The binder, a nanobody, covers a largely helical surface of CbtA, a cytoskeleton-binding toxin from Escherichia coli, where nonpolar side chains lie among charged ones. Every structure and outcome here reflects a computed view of the interface, not an experiment.

Target sequence: MKTLPVLPGQAASSRPSPVEIWQILLSRLLDQHYGLTLNDTPFADERVIEQHIEAGISLCDAVNFLVEKYALVRTDQPGFSACTRSQLINSIDILRARRATGLMTRDNYRTVNNITLGKYPEAK

Starting nanobody, our first working design: DVQLVESGGGLVQAGGSLRLSCAASGFTFSDYNMYWGRQAPGKGREWVSGIGVRGRTTAYAKSVKGRFTISRDNAKNTLYLQMNNLKPEDTALYYCARDDGIFAGPDYWGQGTQVTVSS

Co-folded model of the target and the binder:
């Protein structure tokens, strides 16, 4: 079990833990694309997040397992699309969420990239 | 009665391949995410690969990505794991598991099938 402190008001701008990074990005992705909160999903439980990180499951895959399981429907409107209605998110959605939450700075780019791609802790 | 029965394990030389099967019964197979786990002697259980209810989403542990392929056939209530380029460190008891969520932990799992990879 990993117990990492979460400092109020600093989660996005300090050195957040891998669990905190997942919480921030999951909250953004669920709200933006499906109109849900963490508490609407099993990701409300930090142990579920820890298990995904330990297994090396990417953030994108974790959301898509949820989408597939519960048949979630995207609530956001894509721009011009082929009207092909994939309800899944992709790597572009992940990058946009990172940008929107301050997780694409020079100081955090590599670490957040590894955490979201299932490569944390980074192999040497 | 939920039952998960694994088969297809055995002894194989390094570099070889095996295909594991997991026959499911006693529940609506297509409603559940499924995964394969393994347990090597003297070690804890390790998640290996998972697959979504319709087979569209798959994920793999770093140690097996590119070598193992998970699949499912919902018409046959069967989960599969194709294991290629096997290594001695893949030696373990492999079990399939039903996940009543998004990999929050299994509510049911099988007895497992032994895979032994010799050098």
């Amino acid at each position: 079990m990993k117990t990492l402190p979460v400092l109020p008001g600093q989660a996005a701008s300090s050195r957040p833990s891998p669990v905190e990074i997942w919480q921030i990005l999951l909250s953004r992705l669920l709200d933006q694309h499906y109109g849900l909160t963490l508490n609407d999903t099993p990701f409300a439980d930090e142990r579920v997040i820890e298990q995904h990180i330990e297994a090396g499951i990417s953030l994108c895959d974790a959301v898509n397992f949820l989408v597939e399981k519960y048949a979630l429907v995207r609530t956001d409107q894509p721009g011009f699309s082929a009207c092909t209605r994939s309800q899944l998110i992709n790597s572009i959605d992940i990058l946009r969420a990172r940008r929107a939450t301050g997780l694409m700075t020079r100081d955090n780019y590599r670490t957040v990239n590894n955490i979201t791609l299932g490569k944390y802790p980074e192999a040497k | 009665d939920v039952q998960l029965v694994e088969s297809g394990g055995g002894l194989v030389q390094a570099g070889g391949s095996l295909r594991l099967s997991c026959a499911a019964s006693g529940f609506t197979f297509s409603d559940y995410n499924m995964y394969w786990g393994r347990q090597a002697p003297g070690k804890g259980r390790e998640w290996v690969s998972g697959i979504g209810v319709r087979g569209r989403t798959t994920a793999y542990a770093k140690s097996v990505k590119g070598r193992f392929t998970i699949s499912r056939d919902n018409a046959k209530n069967t989960l599969y794991l194709q294991m290629n380029n096997l290594k001695p460190e893949d030696t373990a008891l492999y079990y399939c598991a039903r996940d009543d969520g998004i990999f929050a932990g299994p509510d049911y799992w099988g007895q497992g099938t032994q895979v032994t990879v010799s050098s």

Residues are numbered sequentially along each chain, and all changes are made in the binder.

Problem: Binder Arg56, in the CDR2 loop, lies against target Glu68. What does Arg56His do?

Solution: Predicted binding stays about the same, so arginine remains. Histidine keeps both the packing and the backbone hydrogen bond to Glu68, suggesting that neither needs a full positive charge.

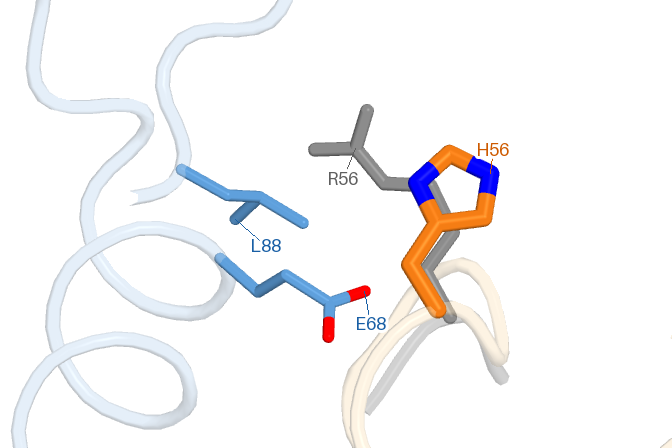
Arg56His beside target Glu68 and Leu88, with the old side chain gray, the new one orange and target residues blue. Throughout, dashed lines are the polar contacts of just the one model drawn; the text goes by what most predictions agree on, which may be fewer bonds.

Problem: What follows from Asn33Met/Gly101Asp/Ile102Phe, spanning CDR1 and CDR3?

Solution: This mutant is predicted to strengthen binding greatly and becomes the working design. Ile102 touches target Pro42, Phe43 and Leu66; the larger phenylalanine also reaches Val48, His52, Phe65 and Lys69. Met33 rests on target Phe65 and Lys69, which asparagine only grazes, while Asp101 sits near the like-charged target Asp45. Better filling of a largely nonpolar pocket is plausible, but no change is isolated.

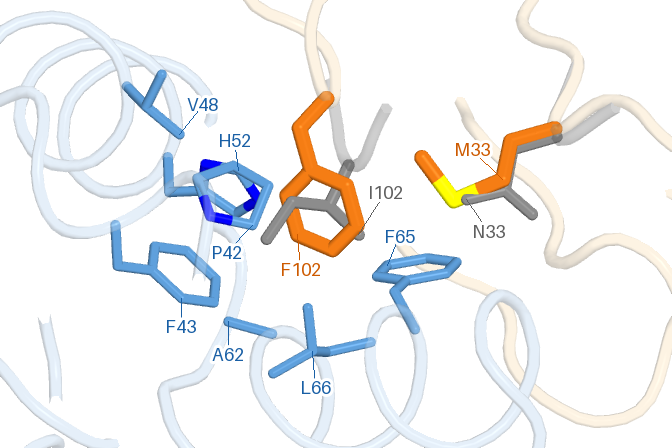
Ile102Phe and Asn33Met among target Pro42, Phe43, His52 and Phe65.

Problem: How does Met33Asn/Arg56Leu/Phe102Leu compare?

Solution: It leaves predicted binding essentially level and is not kept. Leu102 loses target Val48, His52 and Lys69, while Leu56 still holds target Glu68. Asn33 trades packing for a hydrogen bond to the backbone of target Phe65, one of several new contacts that may compensate.

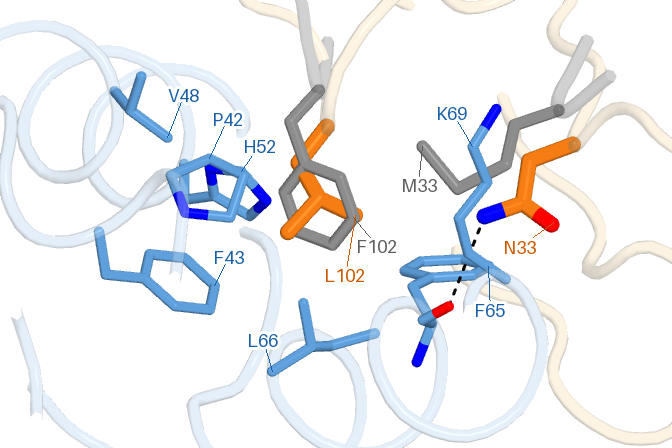
Phe102Leu and Met33Asn with target Val48, His52, Phe65 and Lys69.

Problem: And Arg56Met alone?

Solution: Binding is predicted to strengthen slightly, and Met56 joins the working design. It retains arginine's contacts with target Glu68 but leaves target Leu88, while binder Phe103 gains target Ile57. An uncharged chain seems sufficient here, though the source of the gain is unclear.

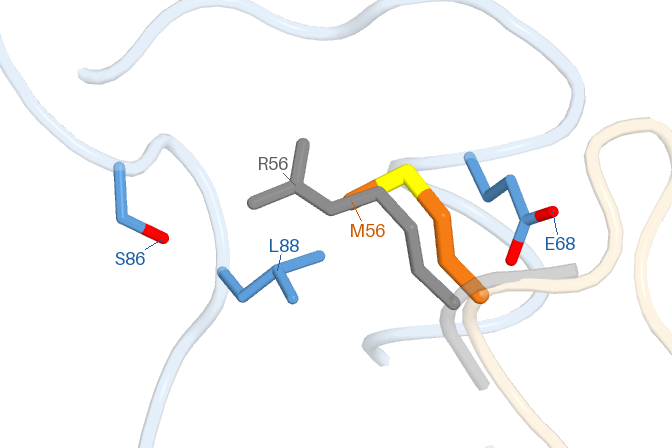
Arg56Met near target Glu68, Ser86 and Leu88.

Problem: What if CDR3 is rewritten as Asp101Phe/Phe102Ser/Phe103Ile?

Solution: The changes are predicted to weaken binding sharply and are dropped. The binder shifts: Phe101 enters the pocket around target Phe43, giving up aspartate's salt bridge to target Arg47, and little Ser102 makes hardly any contact. Ile103 moves from target His52, Ile57 and Phe65 toward Asp45, Arg47 and Val48. In this setting, a ring one position earlier seems a poor substitute.

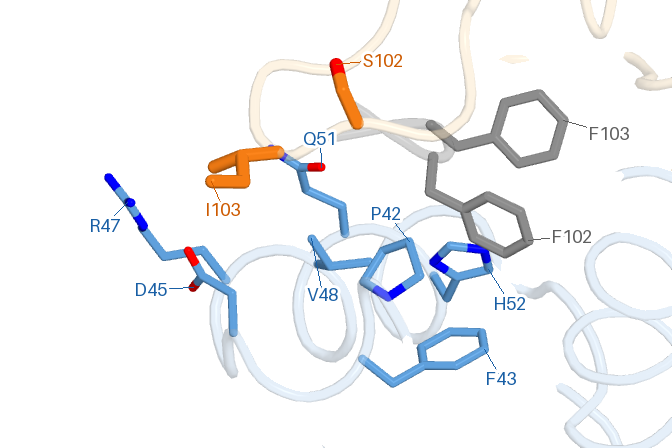
Phe102Ser and Phe103Ile with target Phe43, Asp45, Arg47 and His52.

Problem: What do you expect from Gly52Tyr/Ala104Glu?

Solution: Much weaker binding is predicted, and the working design stands. Originally Gly52 skims target Phe65 and Glu68, and Ala104 meets target Val48 and Gln51. The mutant cannot be placed reliably, so crowding by tyrosine or an ill-placed charge remains conjecture.

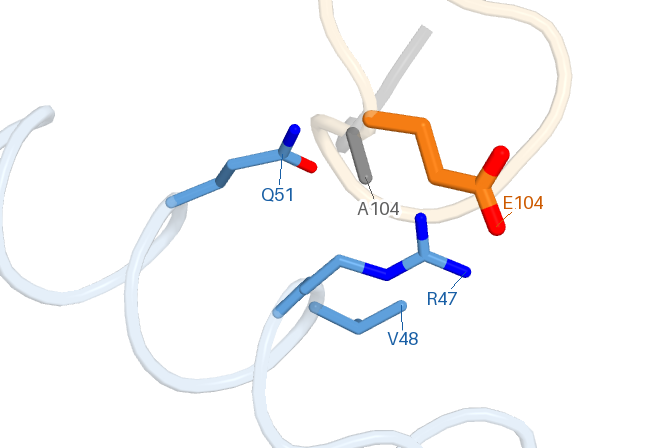
Ala104Glu with target Arg47, Val48 and Gln51.

Problem: Where does Phe102Leu/Ala104Ser lead?

Solution: The pair is predicted to weaken binding, so we set it aside. Both positions lose their packing against target Val48, although Leu102 and Ser104 form backbone hydrogen bonds to target His52 and Gln51, respectively. Those bonds apparently do not repay the lost nonpolar contact.

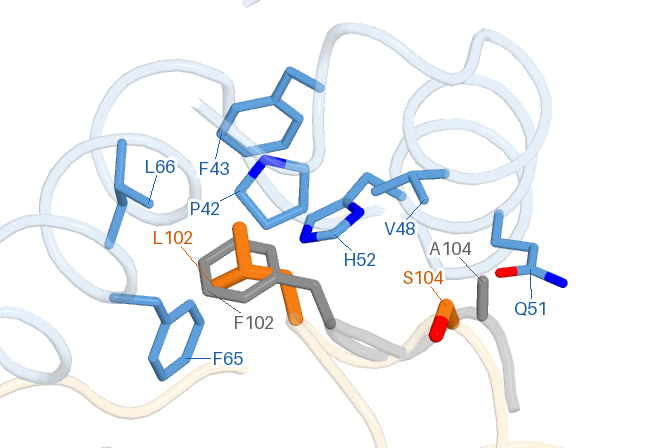
Phe102Leu and Ala104Ser beside target Val48, Gln51 and His52.

Problem: Does Met56Leu make a difference?

Solution: Hardly any in predicted binding, so methionine stays. Leucine packs against target Glu68 and makes the same backbone hydrogen bond, as one might expect of a similarly sized nonpolar residue.

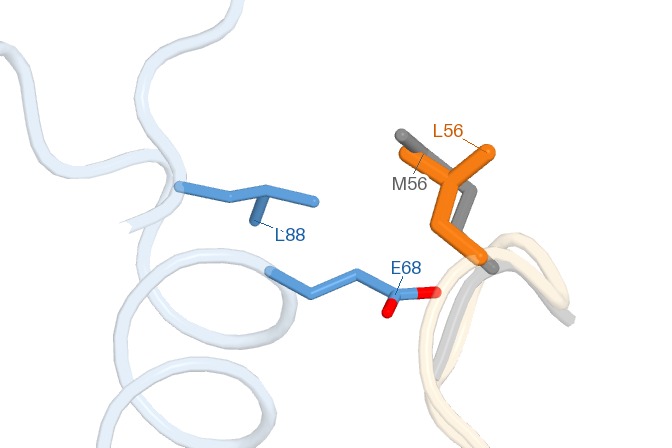
Met56Leu next to target Glu68 and Leu88.

Problem: How does Met33Asn/Asp101Phe/Phe102Ile fare?

Solution: Predicted binding weakens, and the mutant is discarded. Phe101 takes over target Pro42, Phe43 and Leu66, forfeiting the salt bridge to Arg47, while Ile102 lies against target His52, Ile57 and Phe65. Asn33 loses methionine's packing. The pocket is still occupied, but perhaps less snugly.

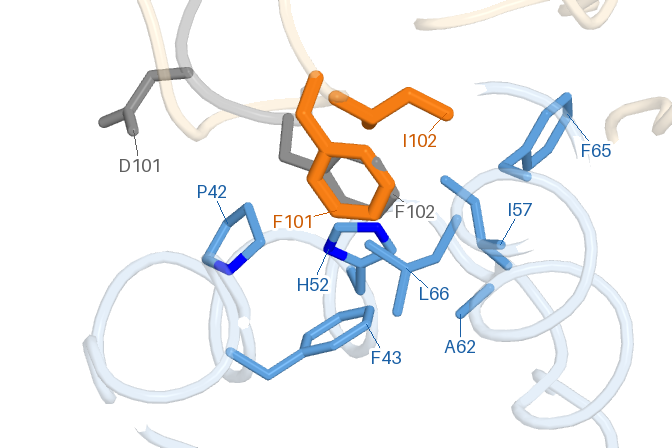
Phe102Ile and Asp101Phe among target Phe43, His52, Ile57 and Phe65.

Problem: What happens in CDR2 with Gly52Asn/Ala59Ile?

Solution: These changes are predicted to weaken binding severely, and neither is retained. Ala59 normally fits against target Ile57 and Phe65, but the mutant yields no trustworthy arrangement to inspect. Both mutants replacing Gly52 behave this way, hinting at limited room or a need for glycine's flexibility, although each carries a second change.

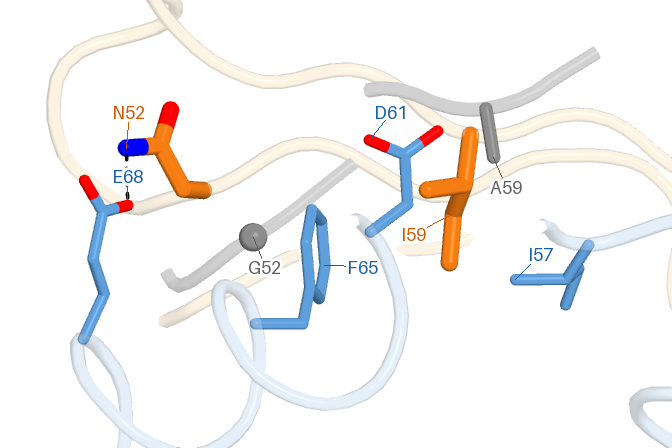
Ala59Ile and Gly52Asn with target Ile57, Asp61, Phe65 and Glu68.

Problem: What about Arg54Leu/Met56Ile/Phe102Leu?

Solution: Modelled binding is roughly unchanged, so we keep the working design. Leu54 preserves arginine's contacts with target Glu68, which Ile56 merely brushes. Leu102 again covers less of the pocket, but new hydrogen bonds, from binder Asp101 to target Tyr70 and from the binder's Ala104 backbone to target Gln51, may offset that.

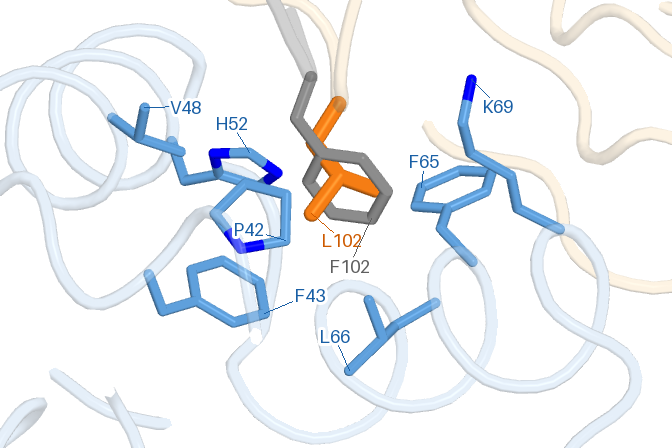
Phe102Leu amid target Pro42, Phe43, His52 and Leu66.

Problem: Which way does Val53Asn/Ala59Tyr go?

Solution: It is predicted to weaken binding greatly and goes no further. Val53 packs against target Glu68 and Lys69 and bonds to Glu68 through its backbone; asparagine scarcely reaches either. Tyr59 adds contacts with target Ala55 and Gly56, yet binder Trp47 loses target Ile57. Lost valine packing, tyrosine's bulk or both could be responsible.

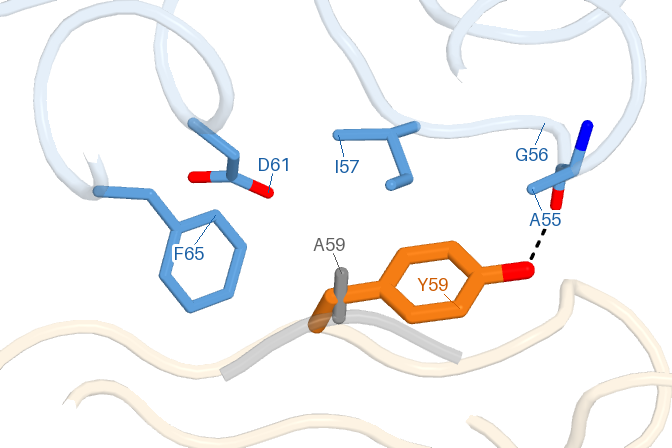
Ala59Tyr beside target Ala55, Gly56, Ile57 and Phe65.

Problem: Binder Thr57 neighbors target Asp61 and Glu68. What does Thr57Arg bring?

Solution: A large loss of predicted binding, so threonine stays. Arginine keeps the backbone hydrogen bond to Glu68 but loses the side-chain bond and the packing against Asp61. Binder Val53 also loses its packing. A compact hydroxyl seems to suit this acidic spot better than a long, positively charged chain.

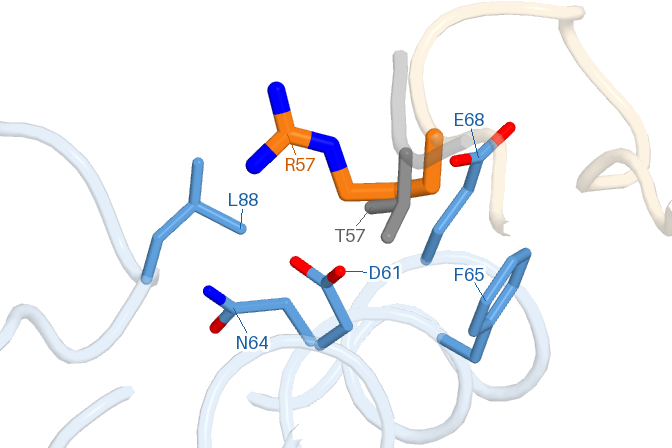
Thr57Arg with target Asp61, Asn64, Phe65 and Glu68.

Problem: How would you judge Met33Leu/Arg54Asn/Ala104Asn?

Solution: The trio is predicted to weaken binding slightly and is left behind. Leu33 keeps target Phe65 but loses Lys69, and Asn54 keeps only its backbone bond to target Glu68. Asn104 touches target Val48 and Gln51 just as alanine does. Thinner packing around Glu68 and Lys69 may explain the small cost.

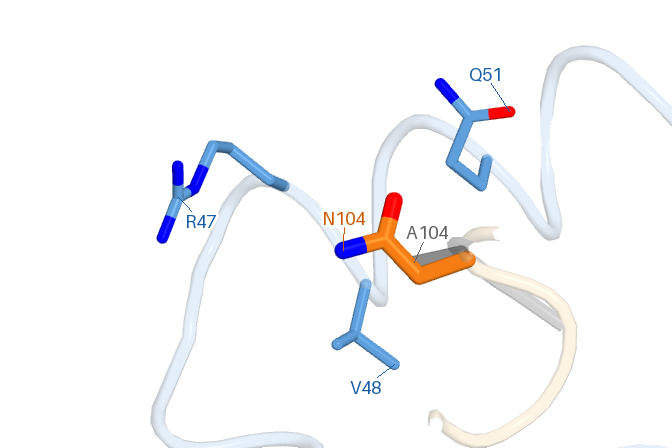
Ala104Asn near target Arg47, Val48 and Gln51.

Problem: What results from Met56Leu/Ala104Leu?

Solution: Together they are predicted to strengthen binding slightly, and both enter the working design. Leu56 preserves the contacts with target Glu68, while Leu104 adds target Arg47 to alanine's Val48 and Gln51. Since Met56Leu alone is neutral, the longer nonpolar reach at 104 probably supplies the gain.

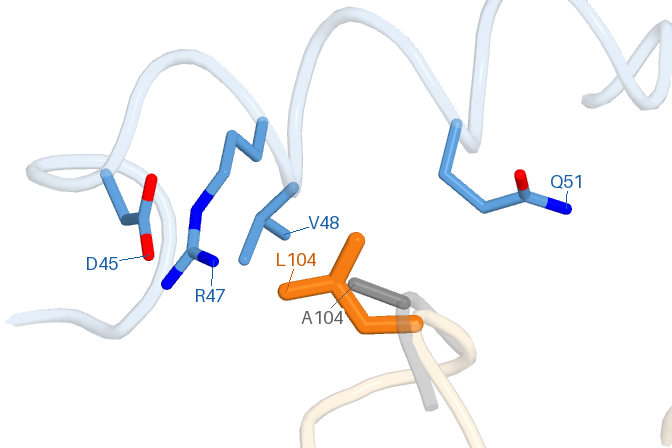
Ala104Leu with target Asp45, Arg47, Val48 and Gln51.

Problem: Leu56Arg/Phe102Ile restores two starting residues. With what effect?

Solution: Predicted binding falls steeply, and neither change is adopted. Arg56 contacts target Glu68 as leucine does, but Ile102 retains only target Pro42 and Lys69 from phenylalanine's broad footprint. Single changes at 56 matter little, so the underfilled pocket is the likelier cause.

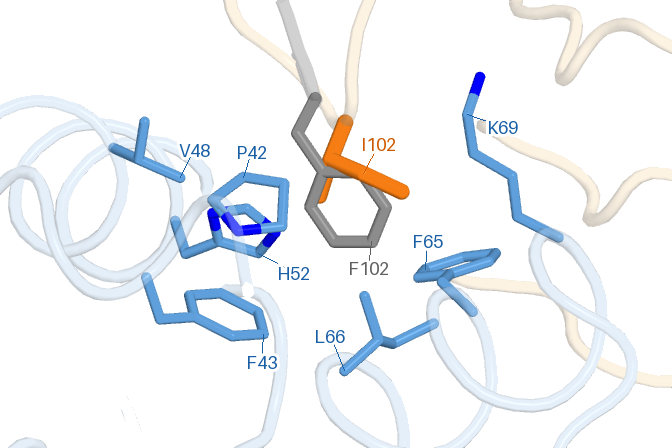
Phe102Ile among target Pro42, Phe43, Phe65 and Lys69.

Problem: Thr57Asn swaps one small polar residue for another. What follows?

Solution: The change is predicted to weaken binding, and Thr57 remains. Asparagine keeps both kinds of hydrogen bond to target Glu68 and adds one to the backbone of target Asn64, but loses target Asp61. Binder Asp31 and Val53 also let go of target Lys69. Threonine's shape may therefore matter alongside its hydrogen bonding.

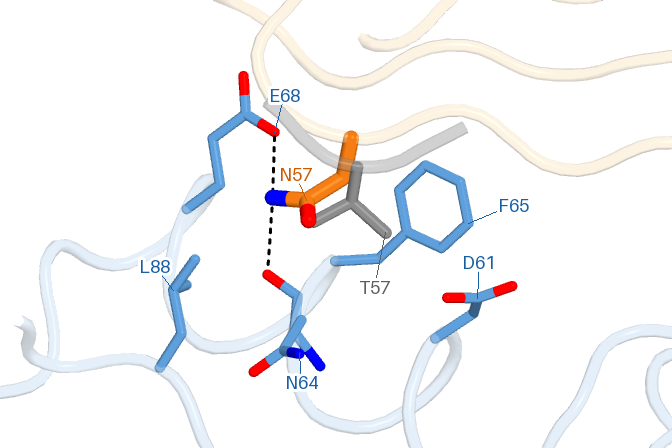
Thr57Asn beside target Asp61, Asn64, Phe65 and Glu68.

The best design overall carries Asn33Met/Arg56Leu/Gly101Asp/Ile102Phe/Ala104Leu. It is predicted to bind far more strongly than the start, with a confidently modelled interface.

Final sequence: DVQLVESGGGLVQAGGSLRLSCAASGFTFSDYMMYWGRQAPGKGREWVSGIGVRGLTTAYAKSVKGRFTISRDNAKNTLYLQMNNLKPEDTALYYCARDDDFFLGPDYWGQGTQVTVSS

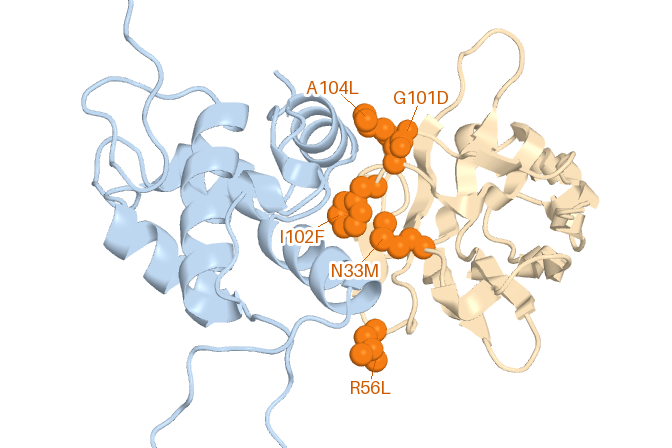
The whole final complex, with the target pale blue, the binder pale orange and side chains that differ from the start as orange spheres.

What, then, does CbtA want from a binder? The predictions favor phenylalanine at binder position 102, filling the pocket lined by target Pro42, Phe43, Val48, His52, Phe65, Leu66 and Lys69; leucine passes only in some combinations. Around it they favor nonpolar support: Met33 on target Phe65, Phe103 on target His52 and Ile57, and Leu104 along target Arg47, Val48 and Gln51.

The other anchor is CDR2, whose backbone from 53 to 57 hydrogen-bonds to target Glu68. Here the predictions favor threonine at 57 and keeping valine at 53, while 54 and 56 accept varied side chains. They argue against moving the ring from 102 to 101, against arginine at 57 despite its acidic neighbors and, on the evidence of paired changes only, against enlarging binder Gly52 or Ala59.